# Tuning a minibinder against an Arc-like protein

Our target is an Arc-like DNA binding domain-containing protein from Acinetobacter.

Target sequence: MSNQADHTIVRLRVPPELKQKIEKSAEENNRSQSAEMVARLEQSFESAFFSDEEKAQYGKGFLSGTATALSMLYGNVLNKLEHQYTNNPTPELHLEVEKYKFLIEKLELIADNKDKSPILDEFKKAP

Starting binder: MKEVVEKFKAGTITVEEMQQALKDMIESFRAILASENPSNADIYLFGKLFTMIEVARMILKQMQ

In silico complex, binder last:
């Protein structure tokens, strides 16, 4: 009954050196020392899952896997088109074969993290 | 995994080979998930396996 807010009070003994770091960080972030400590404790629990660098590594992996999967699917189509072209070498089939070769080449570069597109570089950066 | 990718592109992969590849990928995925201190390489592979497993499941479903 006595608690009318979502928050509770927790008491800590803090070494002088840590107190100074908290004071400086709170001033830099323009908030009270209590707010600074709560934010850092919350951040500590969040980073127990993935840090910003770990999120970037996951993202690189995700992009690589996606590009690999697309390369697989398009590669299967290309194989069938190449057999058709061998049996009936029309200009239309030649164009289709060359389009799939180009797409697969780009996807394989992405899958190996060798594509130099500036847009994809944003996915690889750490936050 | 490279051998499986090439066999799928060539159309020579069997249902059994695809089933085994999926099982191996899931096993690796679960091993990384259970790891207390995954390396950066493990986390990269975890993201890669996430998408590859889903696509492999879809492919296998259509093969059966």
């Amino acid at each position: 009954m006595s608690n009318q807010a979502d928050h509770t009070i927790v008491r800590l003994r803090v070494p002088p050196e840590l107190k100074q770091k908290i004071e400086k960080s709170a001033e830099e972030n323009n908030r009270s020392q209590s707010a600074e400590m709560v934010a850092r404790l919350e951040q500590s629990f969040e980073s127990a899952f993935f840090s910003d660098e770990e999120k970037a590594q996951y993202g690189k992996g995700f992009l690589s896997g996606t590009a690999t999967a697309l390369s697989m699917l398009y590669g299967n189509v290309l194989n069938k088109l190449e057999h058709q072209y061998t049996n009936n070498p029309t200009p239309e089939l030649h164009l289709e074969v060359e389009k799939y070769k180009f797409l697969i080449e780009k996807l394989e570069l992405i899958a190996d993290n060798k594509d130099k597109s500036p847009i994809l570089d944003e996915f690889k950066k750490a936050p | 995994m490279k051998e499986v990718v090439e066999k799928f592109k060539a159309g020579t992969i069997t249902v059994e080979e695809m089933q085994q590849a999926l099982k191996d990928m899931i096993e690796s995925f679960r091993a990384i998930l259970a790891s207390e201190n995954p390396s950066n390489a493990d986390i990269y592979l975890f993201g890669k396996l996430f998408t590859m497993i889903e696509v492999a499941r879809m492919i296998l479903k259509q093969m059966q």

Every structure and binding outcome here is computed, and none is measured in an assay.

## Variant 1

We begin with Lys9Tyr + Ile43Ser + Met52Leu. The binder's Lys9, in helix 1, hydrogen-bonds to target Ser71 and forms a salt bridge with Glu108. In binder helix 3, Ile43 lies against target Glu54, Gln57 and Tyr58, and Met52 against target Gly65 and Thr68.

The result is a large predicted loss, so the starting design remains our best so far, the incumbent. No reliable binding mode emerges, perhaps because a charge pair and a hydrophobic contact disappear together.

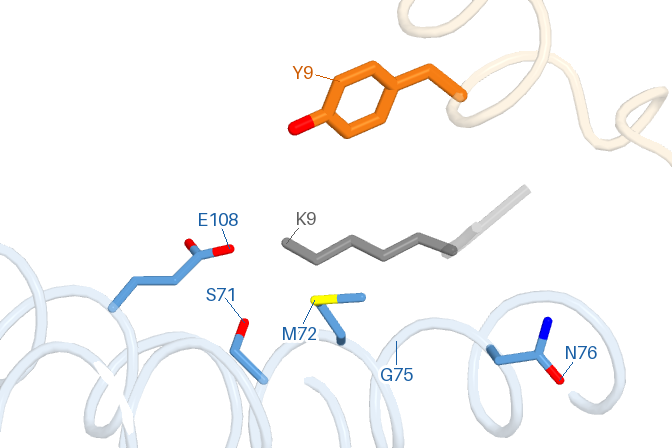
Lys9Tyr overlaid on the earlier pose near target Ser71 and Glu108, with the old side chain gray, the new one orange and target residues blue. Dashes in these pictures mark polar contacts in a single prediction; a bond that most other predictions lack is treated as absent in the text.

## Variant 2

Next comes Tyr44Arg + Lys48Asp, both in helix 3. Tyr44 rests on target Lys60 and Gly61 and hydrogen-bonds to Ser64 and Asn113, while the binder's Lys48 covers target Gly61 and Gly65.

This pair ranks far worse and cannot be placed with confidence. Glycines leave a helix surface open for a ring or long side chain to lie on, and these mutations may spoil that fit.

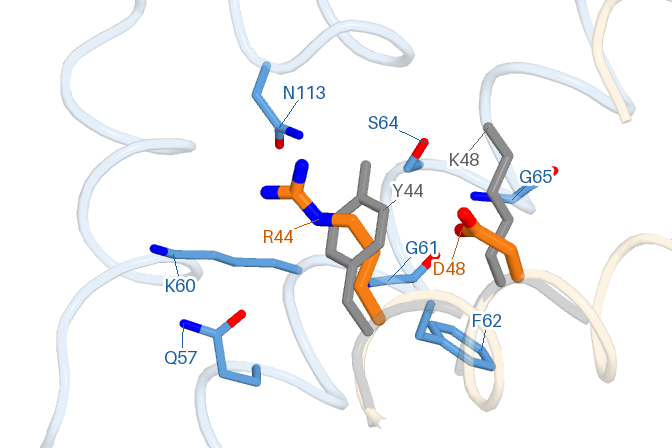
Tyr44Arg + Lys48Asp on the earlier pose, beside target Gly61, Ser64 and Gly65.

## Variant 3

Now consider Ala10Leu + Ile43Val + Tyr44Asn. Ala10 makes a backbone hydrogen bond to target Asn79, and the other two residues meet the target helix between Glu54 and Ser64.

The combination is predicted to be strongly deleterious. The docking is uncertain, but shrinking two neighboring side chains plausibly removes too much packing.

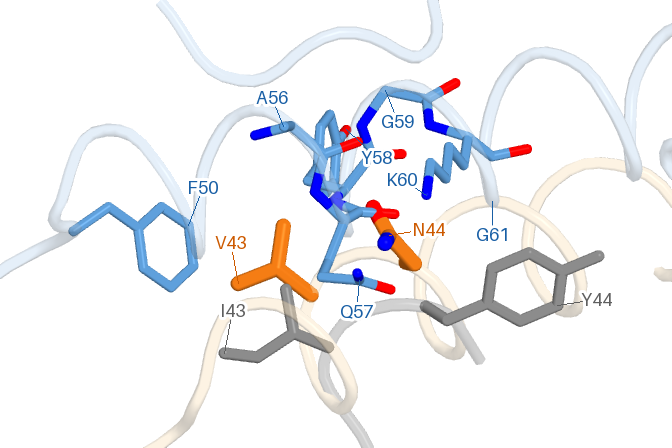
Ile43Val + Tyr44Asn superimposed on the earlier pose, with target Gln57, Tyr58 and Gly61.

## Variant 4

What about Phe8Tyr + Ile43Lys + Phe50Val? Phe8 nestles among target Met72, Leu73 and Asn76, Ile43 sits by target Glu54, and the binder's Phe50 touches target Phe62.

This ranks better and becomes the incumbent. Tyr8 and Val50 keep their predecessors' partners, while Lys43 gives up target Gln57 and forms a salt bridge with Glu54. Elsewhere, binder Thr51 gains packing against target Thr66, and binder Asn40 loses a hydrogen bond to target Glu53. The charge pair is a tempting explanation, but the three mutations arrive together, and we carry them forward together.

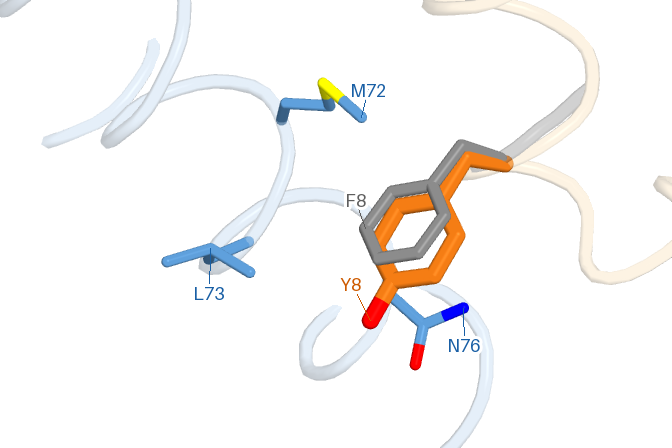
Phe8Tyr among target Met72, Leu73 and Asn76.

## Variant 5

Ala10Thr + Tyr44Gln changes the alanine bonded to target Asn79 and the ring lying over target Lys60, Gly61 and Ser64.

We get a large predicted loss and no trustworthy complex. Glutamine can still make hydrogen bonds, so the missing flat ring may be the trouble, although threonine also suits a helix less well than alanine does.

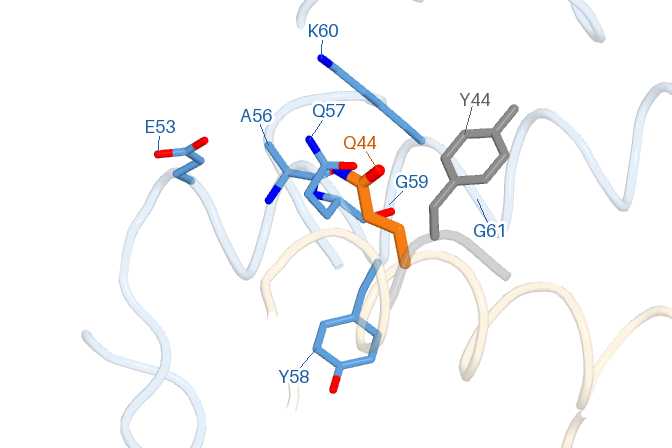
Tyr44Gln laid over the earlier pose, near target Lys60 and Gly61.

## Variant 6

Take Tyr44Phe + Thr51Pro. Tyr44 hydrogen-bonds to target Ser64 and Asn113. The binder's Thr51 touches target Phe62 and Thr66 and bonds to the backbone of Gly65 and Thr66.

It ranks far below the incumbent, with its placement unresolved. Both mutations remove a hydroxyl, so lost hydrogen bonding is a possible cause, but we cannot assume that both are harmful.

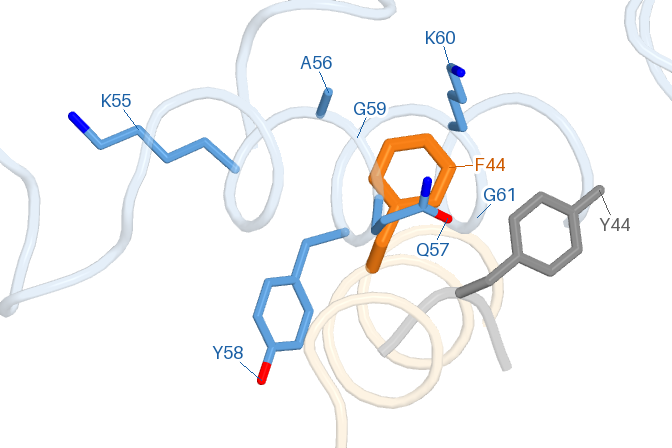
Tyr44Phe on the earlier pose, alongside target Gln57, Lys60 and Gly61.

## Variant 7

Asn40Val + Ile59Thr takes us to opposite ends of helix 3, where Asn40 meets target Gln57 and Ile59 meets target Leu73.

The predicted loss is large, and there is no dependable pose to inspect. Threonine may be too small and polar for the leucine contact, and valine may start the helix less well than asparagine.

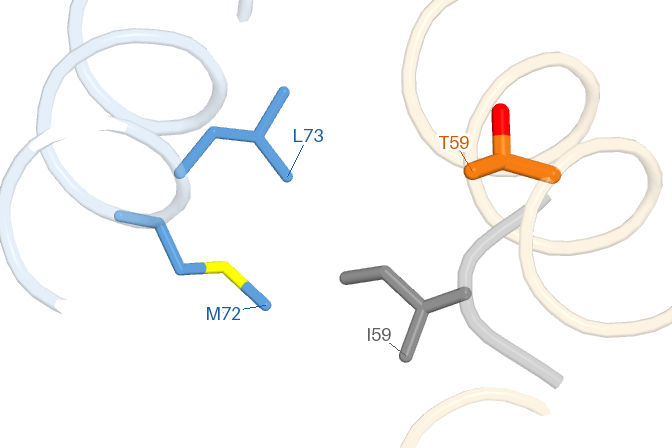
Ile59Thr overlaid on the earlier pose, by target Met72 and Leu73.

## Variant 8

Here we have Lys43Phe + Tyr44Arg + Lys48Asn. Lys43 pairs with target Glu54, while the binder's Tyr44 and Lys48 share the surface around target Gly61.

Together they are predicted to be strongly deleterious, leaving no convincing binding mode. A salt bridge, an aromatic ring and a long side chain all go at once, and any of them could matter.

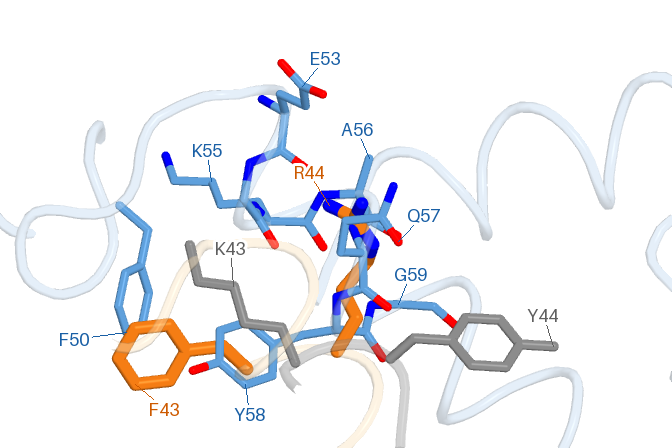
Lys43Phe + Tyr44Arg superimposed on the earlier pose, near target Glu54, Gln57 and Tyr58.

## Variant 9

Suppose we keep the tyrosine and take only Lys43Phe + Lys48Asn. The first lysine contacts target Glu54 and Tyr58, and the second target Gly61 and Gly65.

This also ranks far worse, again with uncertain docking. So replacing the two lysines this way is enough for a loss even with Tyr44 present. Perhaps asparagine is too short to cover the glycines, though the missing salt bridge may contribute.

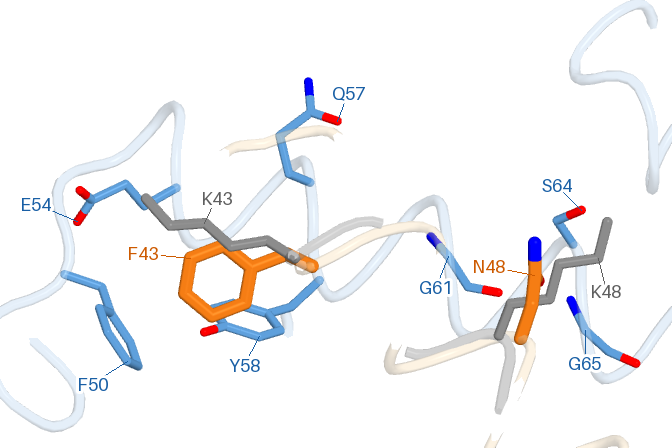
Lys43Phe + Lys48Asn on the earlier pose, with target Glu54, Gly61 and Gly65.

## Variant 10

Tyr44Phe + Lys48Arg keeps both a ring and a positive charge. The original residues lie over target Gly61, with the tyrosine bonding to target Ser64 and Asn113.

The outcome is a large predicted loss, without a reliable structure. Since both mutations are conservative, we might infer that this site needs the tyrosine's hydroxyl, the lysine's slimmer tip, or both.

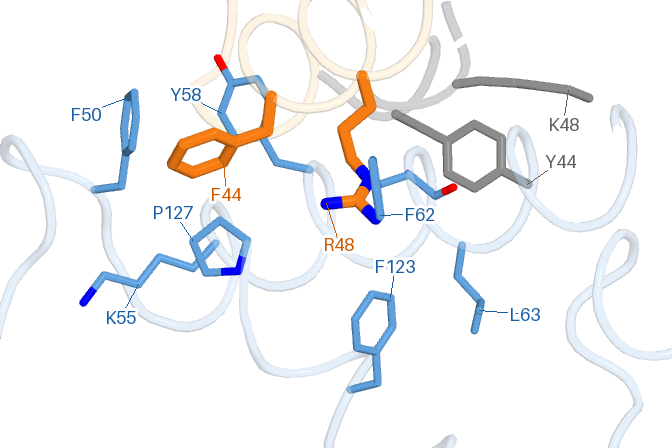
Tyr44Phe + Lys48Arg laid over the earlier pose, with target Tyr58, Phe62 and Leu63.

## Variant 11

Turn to Val5Leu + Asn40Asp + Tyr44Gln. Val5, in helix 1, touches target Met72, Asn40 touches target Gln57, and Tyr44 covers target Lys60 and Gly61.

The incumbent stays, as this variant ranks far worse and finds no clear placement. It shares Tyr44Gln with variant 5, which casts suspicion on that mutation without isolating it.

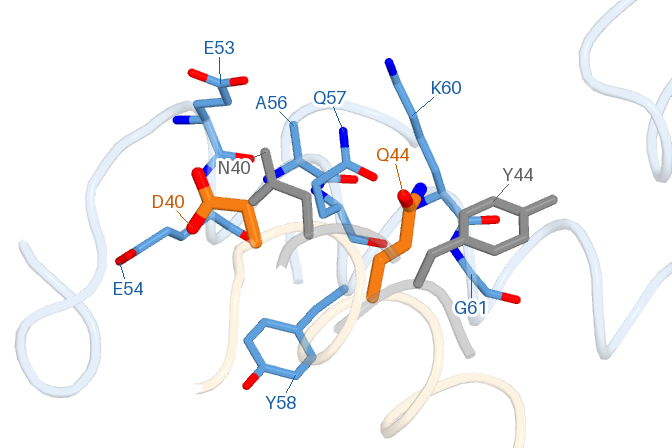
Asn40Asp + Tyr44Gln overlaid on the earlier pose, near target Glu53, Gln57 and Lys60.

## Variant 12

Tyr8Phe + Ala10Glu is confined to helix 1. Tyr8 sits against target Met72, Leu73 and Asn76, and the backbone of binder Ala10 bonds to target Asn79.

The pair is predicted to be strongly deleterious, and its contacts cannot be read reliably. The starting design docks with phenylalanine at position 8, so the new charge at position 10 seems the likelier cause.

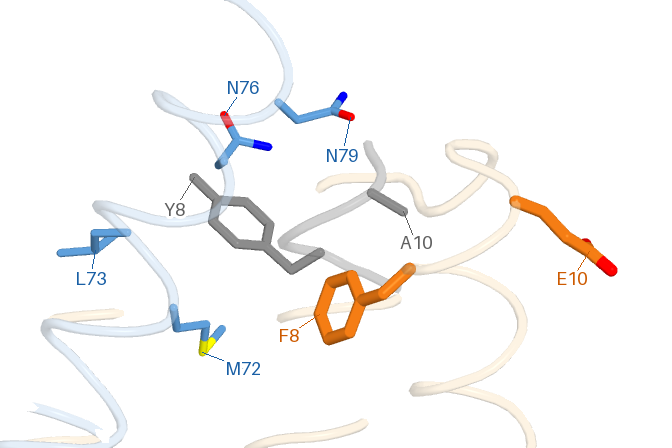
Tyr8Phe + Ala10Glu on the earlier pose, beside target Met72, Asn76 and Asn79.

## Variant 13

With Tyr44Arg + Lys48Glu, we return to the residues covering target Lys60, Gly61 and Gly65.

A large predicted loss follows, with no settled pose. Glutamate reaches farther than the aspartate of variant 2, but that extra length apparently cannot make up for the reversed charge, the missing ring, or both.

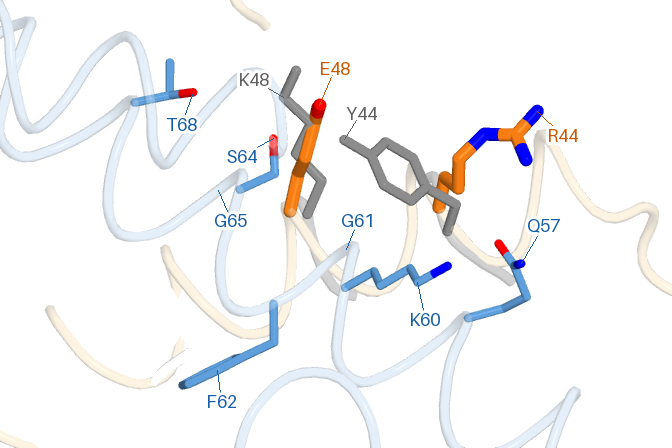
Tyr44Arg + Lys48Glu superimposed on the earlier pose, with target Lys60, Gly61 and Gly65.

## Variant 14

Now look at Phe29Gln + Phe46Leu. Phe29, in helix 2, has no consistent contact with the target, while Phe46, in helix 3, leans on target Tyr58.

This is a predicted gain, and both mutations join the incumbent. Gln29 still has no lasting partner, but Leu46 reaches target Phe49 and Phe50 as well as Tyr58. The binder's Pro38, Val50 and Thr51 pick up target Phe49, Tyr58 and Gly65, respectively, while its Lys43 and Tyr44 lose packing against target Tyr58 and Ser64. Leucine may fit this aromatic cluster better than a rigid ring does, though an indirect effect of Gln29 remains possible.

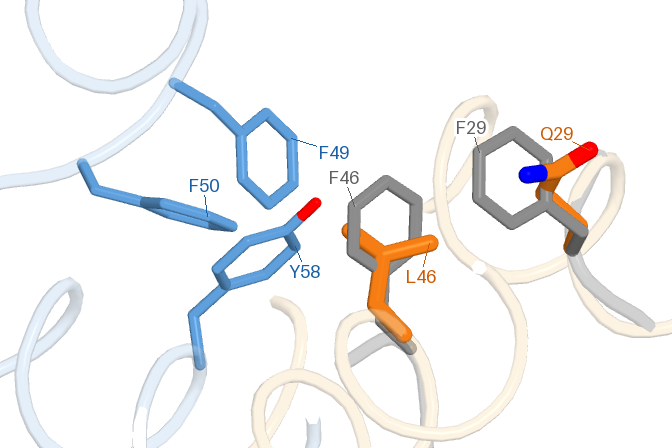
Phe29Gln + Phe46Leu with target Phe49, Phe50 and Tyr58, the old binder overlaid on the new pose.

## Variant 15

Next is Lys43Ile + Thr51Pro. Lys43 holds the salt bridge to target Glu54, and Thr51 hydrogen-bonds to the target backbone at Gly65 and Thr66.

The pair is predicted to be beneficial and gives us a new incumbent. Those polar bonds go, but Ile43 contacts target Phe50, Glu54, Gln57 and Tyr58, and Pro51 stays against target Phe62, Gly65 and Thr66. Binder Met52 also gains target Met72, while binder Pro38 and Val50 lose their newly acquired contacts.

Nonpolar packing may outweigh the lost bonds, although we cannot divide the credit. Proline often disrupts helices, yet it is accommodated here, which points toward Tyr44Phe as the problem in variant 6.

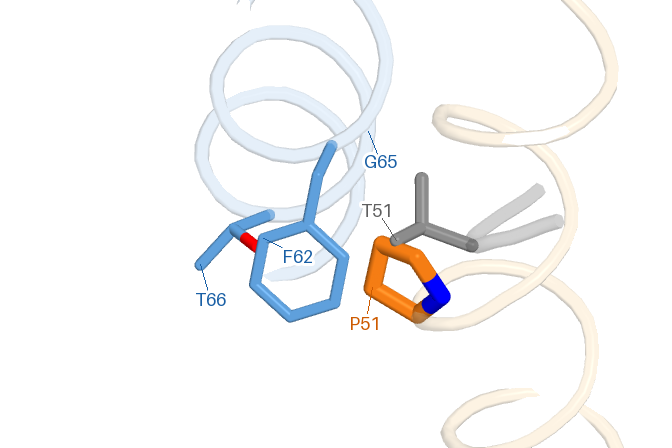
Thr51Pro against target Phe62, Gly65 and Thr66.

## Variant 16

Consider Asn40Thr + Met52Asn. Asn40 touches target Gln57, and Met52 stretches across target Gly65, Thr68, Ala69 and Met72.

This ranks far worse. Thr40 keeps its partner, but Asn52 only grazes target Gly65, Thr68 and Ala69. The binder shifts, and its Val55 loses target Leu73. The likely reason is that a short polar side chain cannot fill the space that methionine occupies.

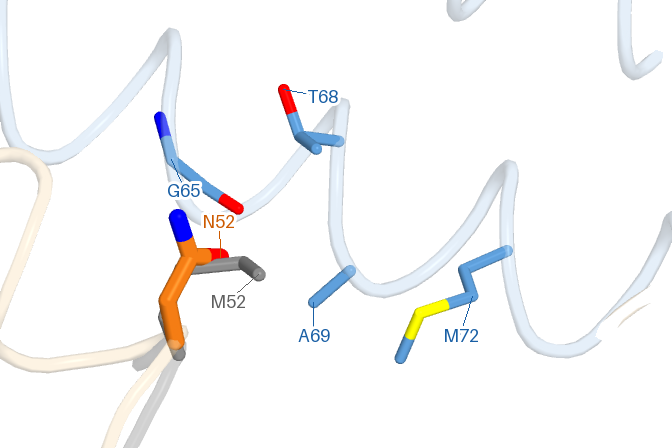
Met52Asn beside target Gly65, Thr68, Ala69 and Met72.

## Variant 17

Glu36Tyr + Lys48Trp changes a loop residue with no regular target partner, along with the lysine lying over target Gly61 and Gly65.

We see a large predicted loss and no credible docking, so the incumbent stands. Tryptophan may be too bulky where the helices approach so closely, though the loop mutation could also play a part.

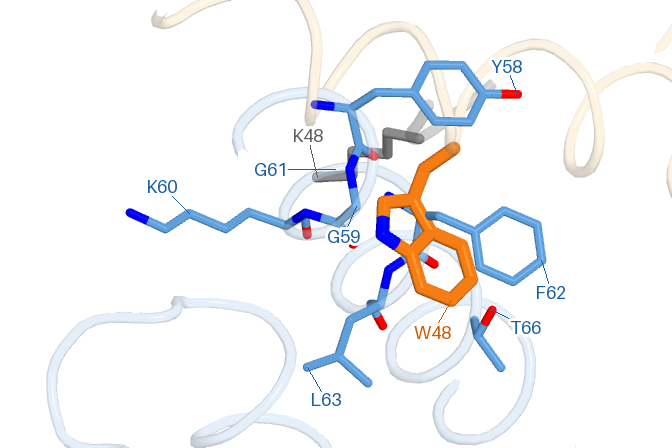
Lys48Trp laid over the earlier pose, near target Gly61, Phe62 and Thr66.

## What this target wants

The best design is variant 15, which ranks far better than the start. It carries Phe8Tyr + Phe29Gln + Phe46Leu + Phe50Val + Thr51Pro, with position 43 back at isoleucine.

Final binder: MKEVVEKYKAGTITVEEMQQALKDMIESQRAILASENPSNADIYLLGKLVPMIEVARMILKQMQ

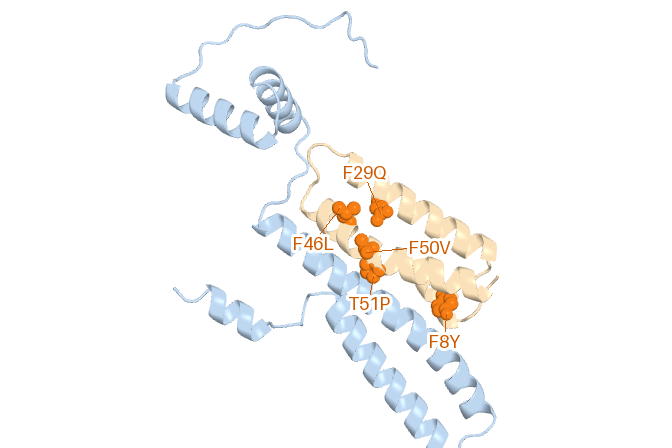
The final complex, with the target pale blue, the binder pale orange and side chains that differ from the start as orange spheres.

The predictions favor a binder whose helix 3 lies close against target Gly61 and Gly65, covering them with Tyr44 and Lys48. Every variant that replaces either binder residue ranks far worse, although none changes one alone.

Around that center, they favor nonpolar side chains. The binder's Ile43 and Leu46 meet target Phe50 and Tyr58, and its Val50 and Pro51 meet target Phe62. Its Met52, Val55 and Ile59 continue along the target helix to Leu73. In helix 1, the favored design sets Val5 and Tyr8 against target Met72, pairs Lys9 with target Glu108, and keeps a small Ala10 by target Asn79.

As for what to avoid, these combined mutations suggest caution with short polar residues at binder positions 52 and 59, larger residues at 10, and even conservative changes at 44 and 48. Overall, the predictions favor keeping the tyrosine and lysine over the target's glycines and refining the hydrophobic fit around them.